# Editing a minibinder against a halobacterial pyridoxamine 5'-phosphate oxidase

The target, pyridoxamine 5'-phosphate oxidase from Halobacteria: MVTMQLEADEIDEILRTAGSGVLSLCDGTETYAVPESFGYDGDALYFQLVHDDDSEKMAFIETTGTATVTVYSESPAESVVVRGSIEPVPDADHAIAMNAIAENAAIPTLNVSPTAALDDLTIDLYQLRPESVSGRAFGDRHEATEGDSLPLDDGQAFP

The 64-residue starting binder: PSREELAWLYRLDRGILARFARDKELYRRNREIIRKYARKQAHHFGWSEEQQDAFVAFADEQLQ

Here is the predicted structure of the unmutated complex.
Amino acid sequence: MVTMQLEADEIDEILRTAGSGVLSLCDGTETYAVPESFGYDGDALYFQLVHDDDSEKMAFIETTGTATVTVYSESPAESVVVRGSIEPVPDADHAIAMNAIAENAAIPTLNVSPTAALDDLTIDLYQLRPESVSGRAFGDRHEATEGDSLPLDDGQAFP
Amino acid sequence: PSREELAWLYRLDRGILARFARDKELYRRNREIIRKYARKQAHHFGWSEEQQDAFVAFADEQLQ
Repeated sequence: MVTMQLEADEIDEILRTAGSGVLSLCDGTETYAVPESFGYDGDALYFQLVHDDDSEKMAFIETTGTATVTVYSESPAESVVVRGSIEPVPDADHAIAMNAIAENAAIPTLNVSPTAALDDLTIDLYQLRPESVSGRAFGDRHEATEGDSLPLDDGQAFP
Repeated sequence: PSREELAWLYRLDRGILARFARDKELYRRNREIIRKYARKQAHHFGWSEEQQDAFVAFADEQLQ
């Protein structure tokens, strides 16, 4: 198994196809992490955030300076972490956000209190523009390149 | 889906769609994106293709 850093175009493909990840927020002392569906257009991640009047998630969005989005899979074994500010989508960009969500977001979760009344729920559009990204992959996803000798050592294993 | 169920899903999206309801030129310019979005919403709630078509038509009716 080889641990590799993902290249920008590989990260872009993962974000365009993942459709969801864990949105991690904070208030300075506590963290709040929740699975959220998103679309990605190469410029920003776009979220449909479902909430009611008492949403803890929305309170944490207001207190968070830099949020993270983590996309993780086991097959293939890979992960991407995106960091940036989460903010409402400006009115002028709503169609762009809607298109990105329609293209590649997974099923929106009604990630609210089980006691919330349905008539109290609203959906708002939020975006996160990446300020930094990193990605990793594990296994034989990538072949050795020029200048890289074998990842195998003198202890080659045959499983 | 009943007309009541269609109206419910439309209300869930009311904040997003309100700007297009207020501005017919903005709706016209973005009609295909809005229709795609509406279909995806209905799909996410487990609605059949026929039900998705019904919701897209309902949303169009509301926004025209």

The site spanned a target helix carrying His94, Met98 and Glu103, the loop after it, and a strand surface including Gln48 and Thr122 to Leu125, with Leu118 and Asp119 nearby. The binder faced it with helices 1 and 2.

None of these binders was made or tested, so all structures and binding effects are predictions. Each step edited the best design so far, called the template.

## Step 1: I33L/Y37I

The helix 2 pair I33L/Y37I was computed to be very unfavorable. Binder Ile33 had rested on target Ala95, Met98 and Asn99, while Tyr37 had touched target Met98 and hydrogen-bonded to Gln48. Isoleucine cannot make that bond, a possible cause, but the variant had no reliable placement and both edits were suspects.

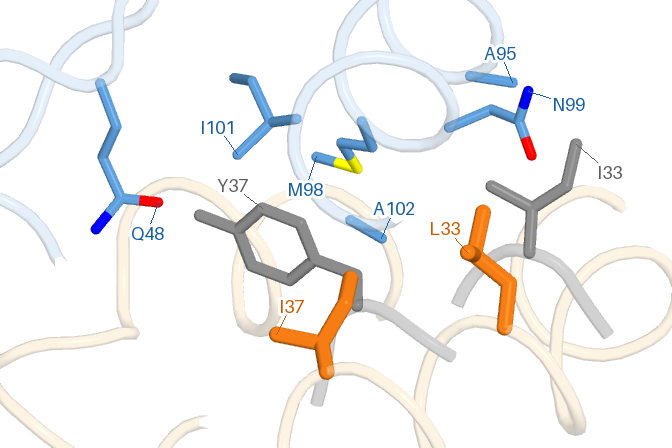
I33L/Y37I near target Gln48, Ala95 and Met98, with old side chains gray, new ones orange and target residues blue. Here and below, any dashes link polar atoms that lie close in one sampled model; some don't hold up in repeat predictions, and the text doesn't count them.

## Step 2: Q41V

With Q41V in helix 2, the modelled interaction got much weaker, and no clear binding mode remained. Binder Gln41 had hydrogen-bonded to target Gln48. Valine lacks the amide and is a poorer helix former, and either could have mattered.

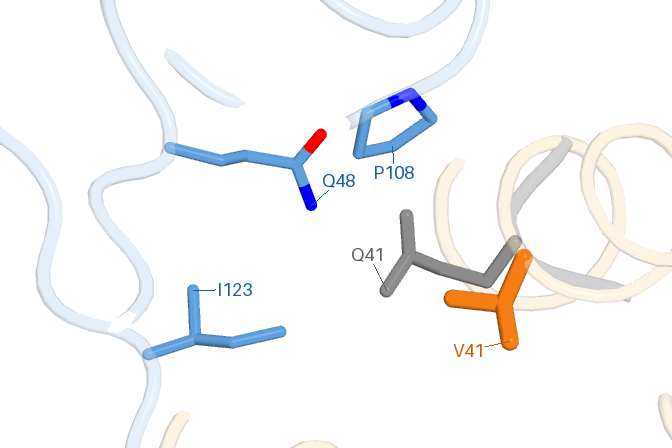
Q41V overlaid on the template's pose, near target Gln48, Pro108 and Ile123.

## Step 3: Y37F/H44R

Y37F/H44R left predicted binding about level and was not kept. Binder Phe37 still lay against target Gln48 and Met98, minus the hydrogen bond. Further along helix 2, Arg44 kept histidine's contacts with target Ile107 and Pro108, lost Ala106 and bonded to the Ile101 backbone. Gain and loss may have cancelled.

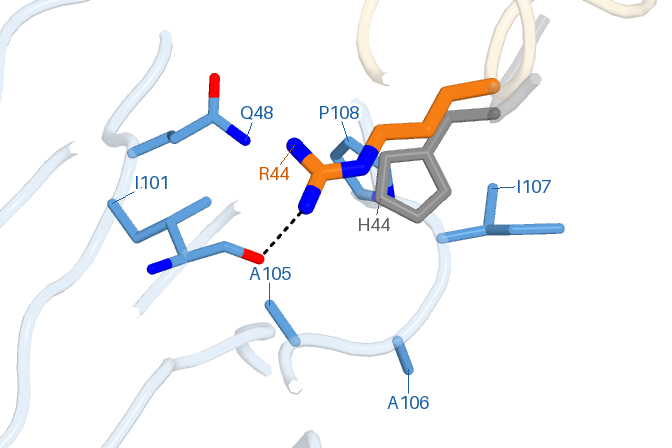
H44R beside target Ile101, Ile107 and Pro108.

## Step 4: L12R

L12R, in helix 1, had a negative predicted effect. Binder Leu12 had nestled against target Leu121 and Ile123, a greasy patch probably ill suited to a charge. The variant could not be placed with confidence.

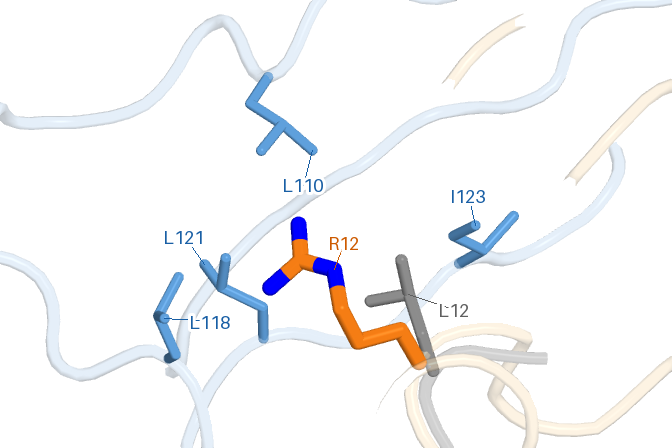
L12R overlaid on the template's pose, near target Leu121 and Ile123.

## Step 5: R19Y

The R19Y variant was expected to be a far weaker binder, and its position was uncertain. On helix 1, Arg19 had formed a salt bridge with target Asp91 and a hydrogen bond with His94. Neutral tyrosine likely made a poor partner for the acid.

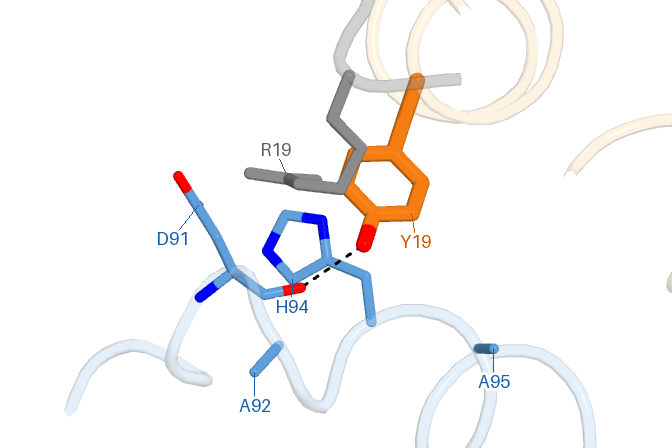
R19Y beside target Asp91 and His94.

## Step 6: P1M/Y37F

P1M/Y37F was far inferior by the score and gave no dependable pose. Binder Pro1, in the terminal loop, had no lasting target contact, and Y37F removed the hydroxyl that bonded to target Gln48. Since Y37F was tolerated in step 3, either Arg44 had compensated there or P1M did harm that the contacts do not explain.

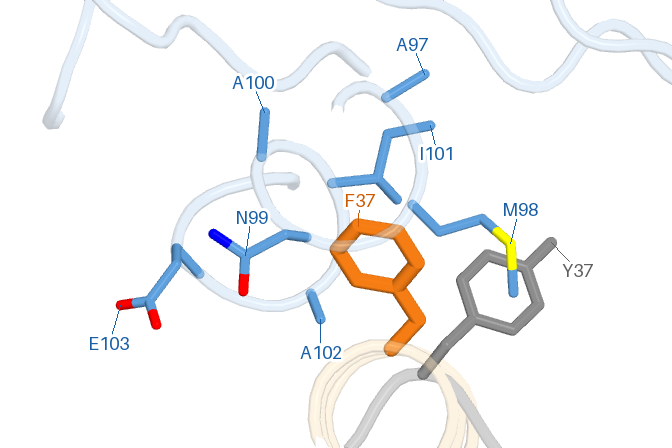
Y37F overlaid on the template's pose, near target Met98, Ile101 and Ala102.

## Step 7: F20N/I34V

For F20N/I34V, the predicted effect was strongly negative, with no settled complex. Phe20 on helix 1 had pressed on target Met98, which Ile34 on helix 2 only grazed. Both edits removed hydrophobic bulk, perhaps leaving the methionine poorly covered.

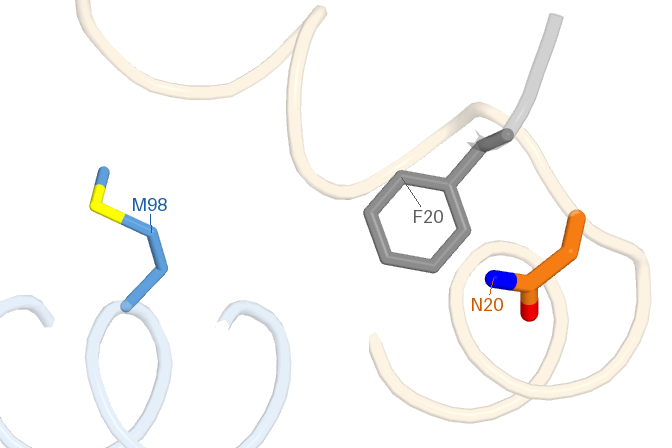
F20N beside target Met98.

## Step 8: I34T

I34T alone made the modelled interaction much weaker and left the pose unresolved. Binder Ile34's faint contact with target Met98 hardly explains so large a drop. A smaller, more polar residue may have disturbed the binder's own packing.

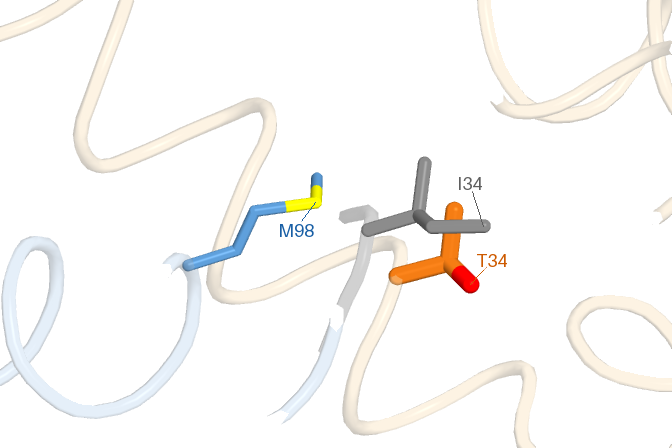
I34T overlaid on the template's pose, near target Met98.

## Step 9: N30W/I33L

N30W/I33L was computed to be highly unfavorable, yielding no trustworthy pose. Both helix 2 positions had touched target Ala95, where tryptophan may have been too bulky. I33L also featured in step 1, but was never tried alone.

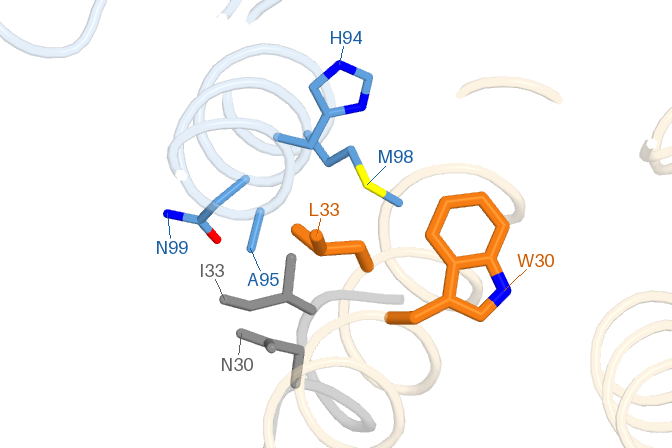
N30W/I33L overlaid on the template's pose, near target Ala95, Met98 and Asn99.

## Step 10: G15N

G15N, in helix 1, was computed to be highly favorable and entered the template. Glycine had made no steady contact, whereas Asn15 hydrogen-bonded to target Thr122 and Asp124 and rested against the latter. Binder Trp8 and Arg14 also gained bonds to the target backbone, at Leu118 and Leu121 respectively. An amide can both donate and accept hydrogen bonds, which plausibly suited this polar face of the strand, and replacing flexible glycine may have steadied the helix.

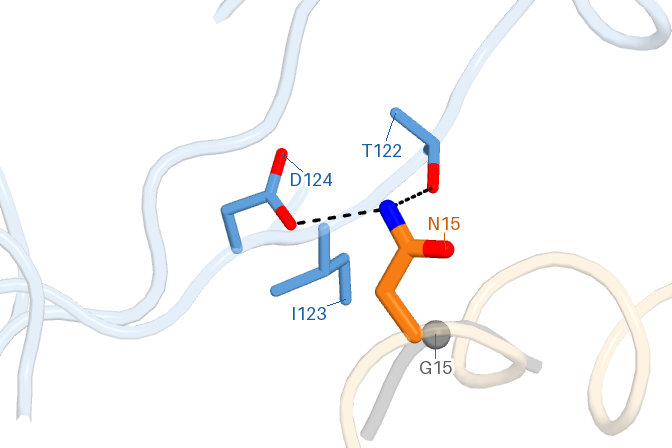
G15N beside target Thr122, Ile123 and Asp124.

## Step 11: L12E

With L12E, the design was expected to be a much weaker binder and had no convincing placement. In the template, Leu12 lay along target Leu121, Thr122 and Ile123, sharing a backbone hydrogen bond with Ile123. Both charges had now fared badly here, suggesting a need for a nonpolar side chain.

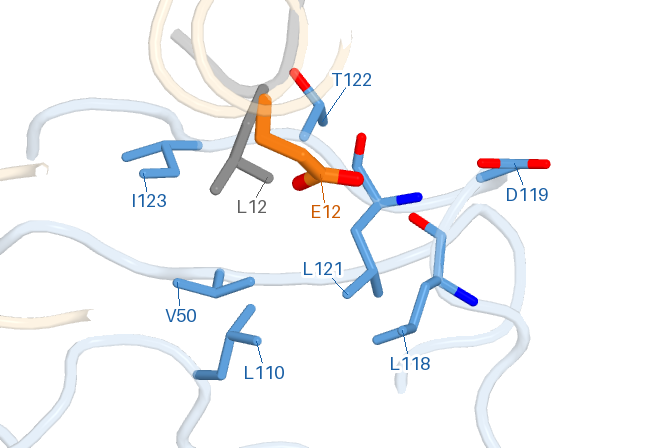
L12E overlaid on the template's pose, near target Leu121, Thr122 and Ile123.

## Step 12: R14E/Q41R

R14E/Q41R was inferior by the score. Binder Arg41 preserved the hydrogen bond to target Gln48, but Glu14 lost arginine's bond to the target Leu121 backbone. Binder Trp8 and Leu12 lost their bonds to the target backbone too. Losses clustered on helix 1 hint at R14E, an acid brought near an acidic target, though neither edit was isolated.

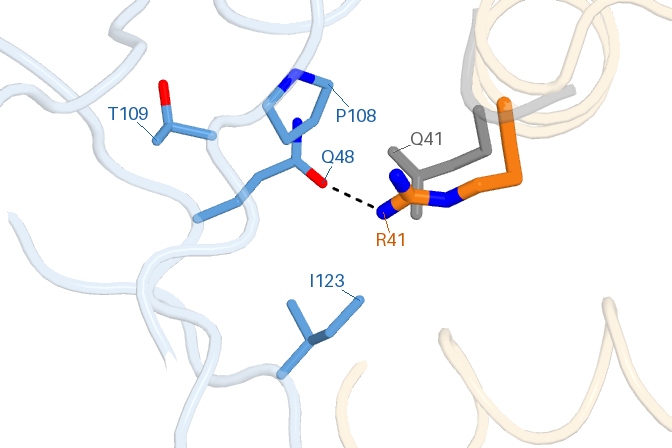
Q41R beside target Gln48, Pro108 and Thr109.

## Step 13: Y37W/H44G

After Y37W/H44G, the modelled interaction got stronger, and both edits were carried forward. Like tyrosine, binder Trp37 hydrogen-bonded to target Gln48 and touched Met98, while Gly44, like histidine in the template, only brushed the target loop. Binder Phe20 gained contact with target His94, and binder His43 with target Ile107. A larger ring that retained a donor may have helped, but the pair shared the credit.

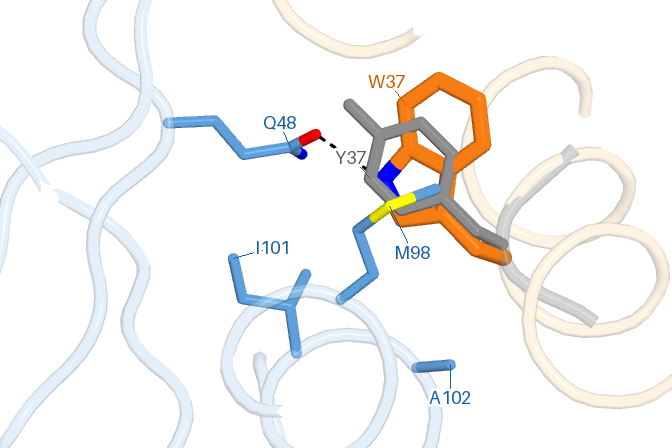
Y37W beside target Gln48 and Met98.

## Step 14: W37F/G44H

W37F/G44H had a negative predicted effect. Binder Phe37 touched target Gln48 and Met98 without a hydrogen bond, and the new contacts of binder Phe20 and His43 vanished. Binder His44 reached target Pro108 and Thr109, and binder Ile33 regained target Ala95, but these gains apparently fell short.

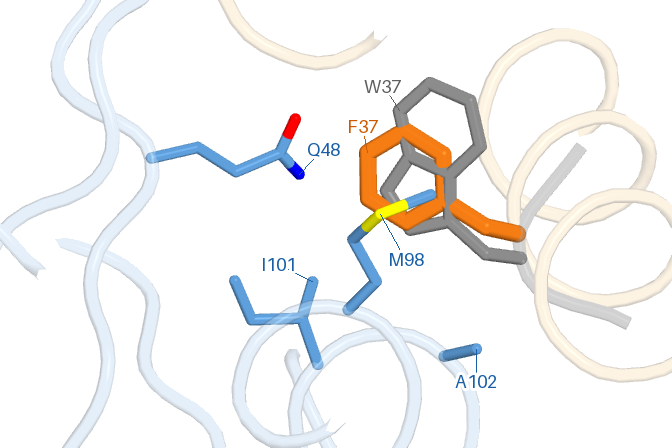
W37F beside target Gln48 and Met98.

## Step 15: K36H

K36H, in helix 2, roughly tied with the template by the score and was not adopted. Binder His36 stayed against target Ala102 and replaced the salt bridge to Glu103 with a hydrogen bond. That seemed an adequate substitute, even though binder Ile33 lost target Met98 and binder Lys40 lost its bond to the target Ala102 backbone.

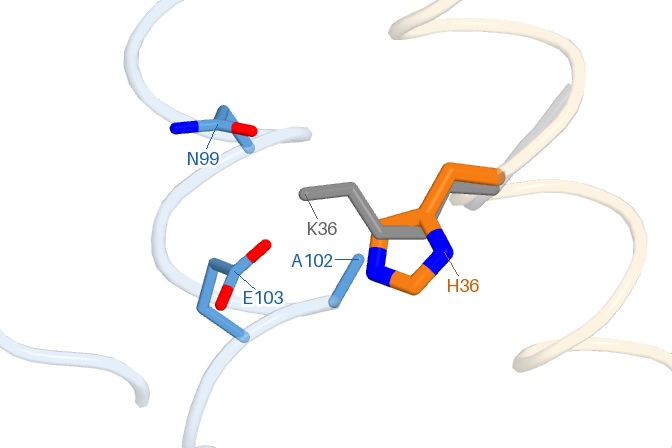
K36H beside target Asn99, Ala102 and Glu103.

## Step 16: W8R

W8R left the modelled interaction essentially unchanged, so the template stood. On helix 1, Trp8 had leaned on target Leu118, whereas Arg8 only skimmed target Leu118 and Asp119. Attraction to the acid may have offset the lost packing.

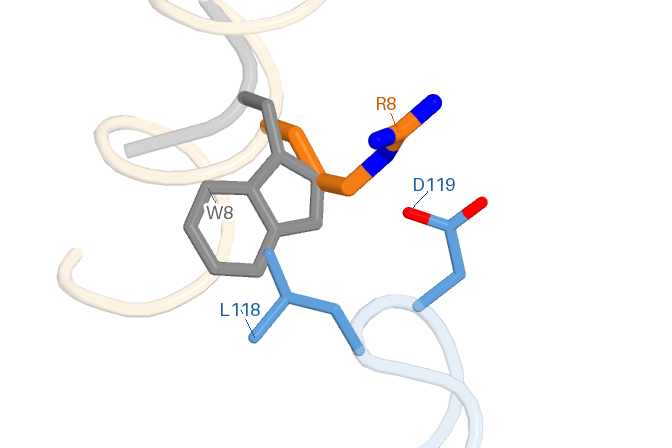
W8R beside target Leu118 and Asp119.

## Step 17: W8R/D13Y

W8R/D13Y was superior by the score and became the template. Binder Arg8 took over tryptophan's contact with target Leu118, and Tyr13, also on helix 1, settled onto target Ile123, which aspartate had scarcely reached. Binder Ile16, Gln41 and Phe45 gained packing against target Gln48, Pro108 and Val112 respectively, while binder Leu12, Lys40 and His43 shed contacts. Since W8R alone was neutral, D13Y likely drove the gain, at least alongside Arg8, by offering a ring to a hydrophobic surface.

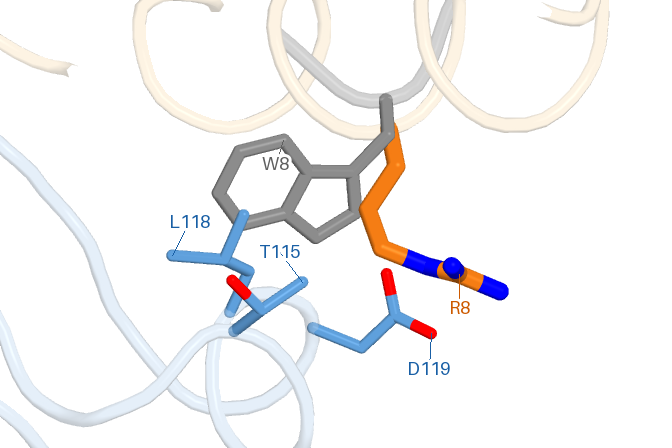
W8R beside target Thr115, Leu118 and Asp119.

## The resulting design

The best design overall came from step 17: PSREELARLYRLYRNILARFARDKELYRRNREIIRKWARKQAHGFGWSEEQQDAFVAFADEQLQ

It carried W8R/D13Y/G15N/Y37W/H44G, had a confidently modelled interface and was expected to be a far stronger binder than the start.

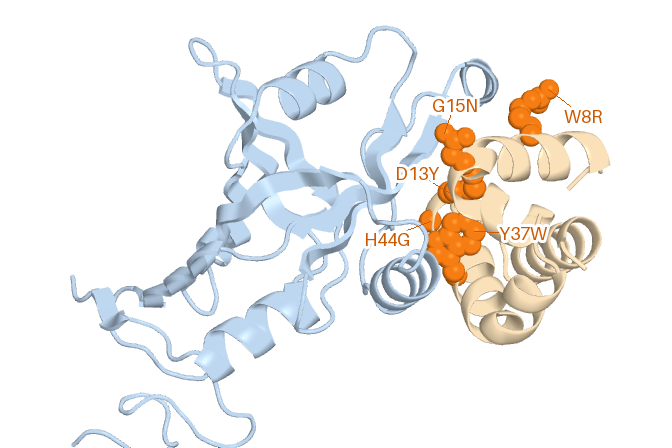
The final complex, with the target pale blue, the binder pale orange and side chains that differ from the start as orange spheres.

## What this target wants

Along the target strand, the predictions favor matching polar to polar and greasy to greasy. On helix 1, that means asparagine at position 15 facing target Asp124, leucine at 12 against target Leu121 and Ile123, and probably an aromatic ring at 13. They also support keeping binder Arg19 by target Asp91 and, less certainly, Arg14 by the target backbone.

Around target Met98, they favor a hydrophobic cover from binder Ile16, Phe20, Ile33 and Ile34, although Ile16 was never varied. Target Gln48 appears best served by glutamine at binder position 41 and an aromatic hydrogen-bond donor at 37, here tryptophan paired with Gly44. Binder positions 8 and 36 look more tolerant.

The predictions argue against a charge at binder position 12, tyrosine at 19, threonine at 34 and valine at 41.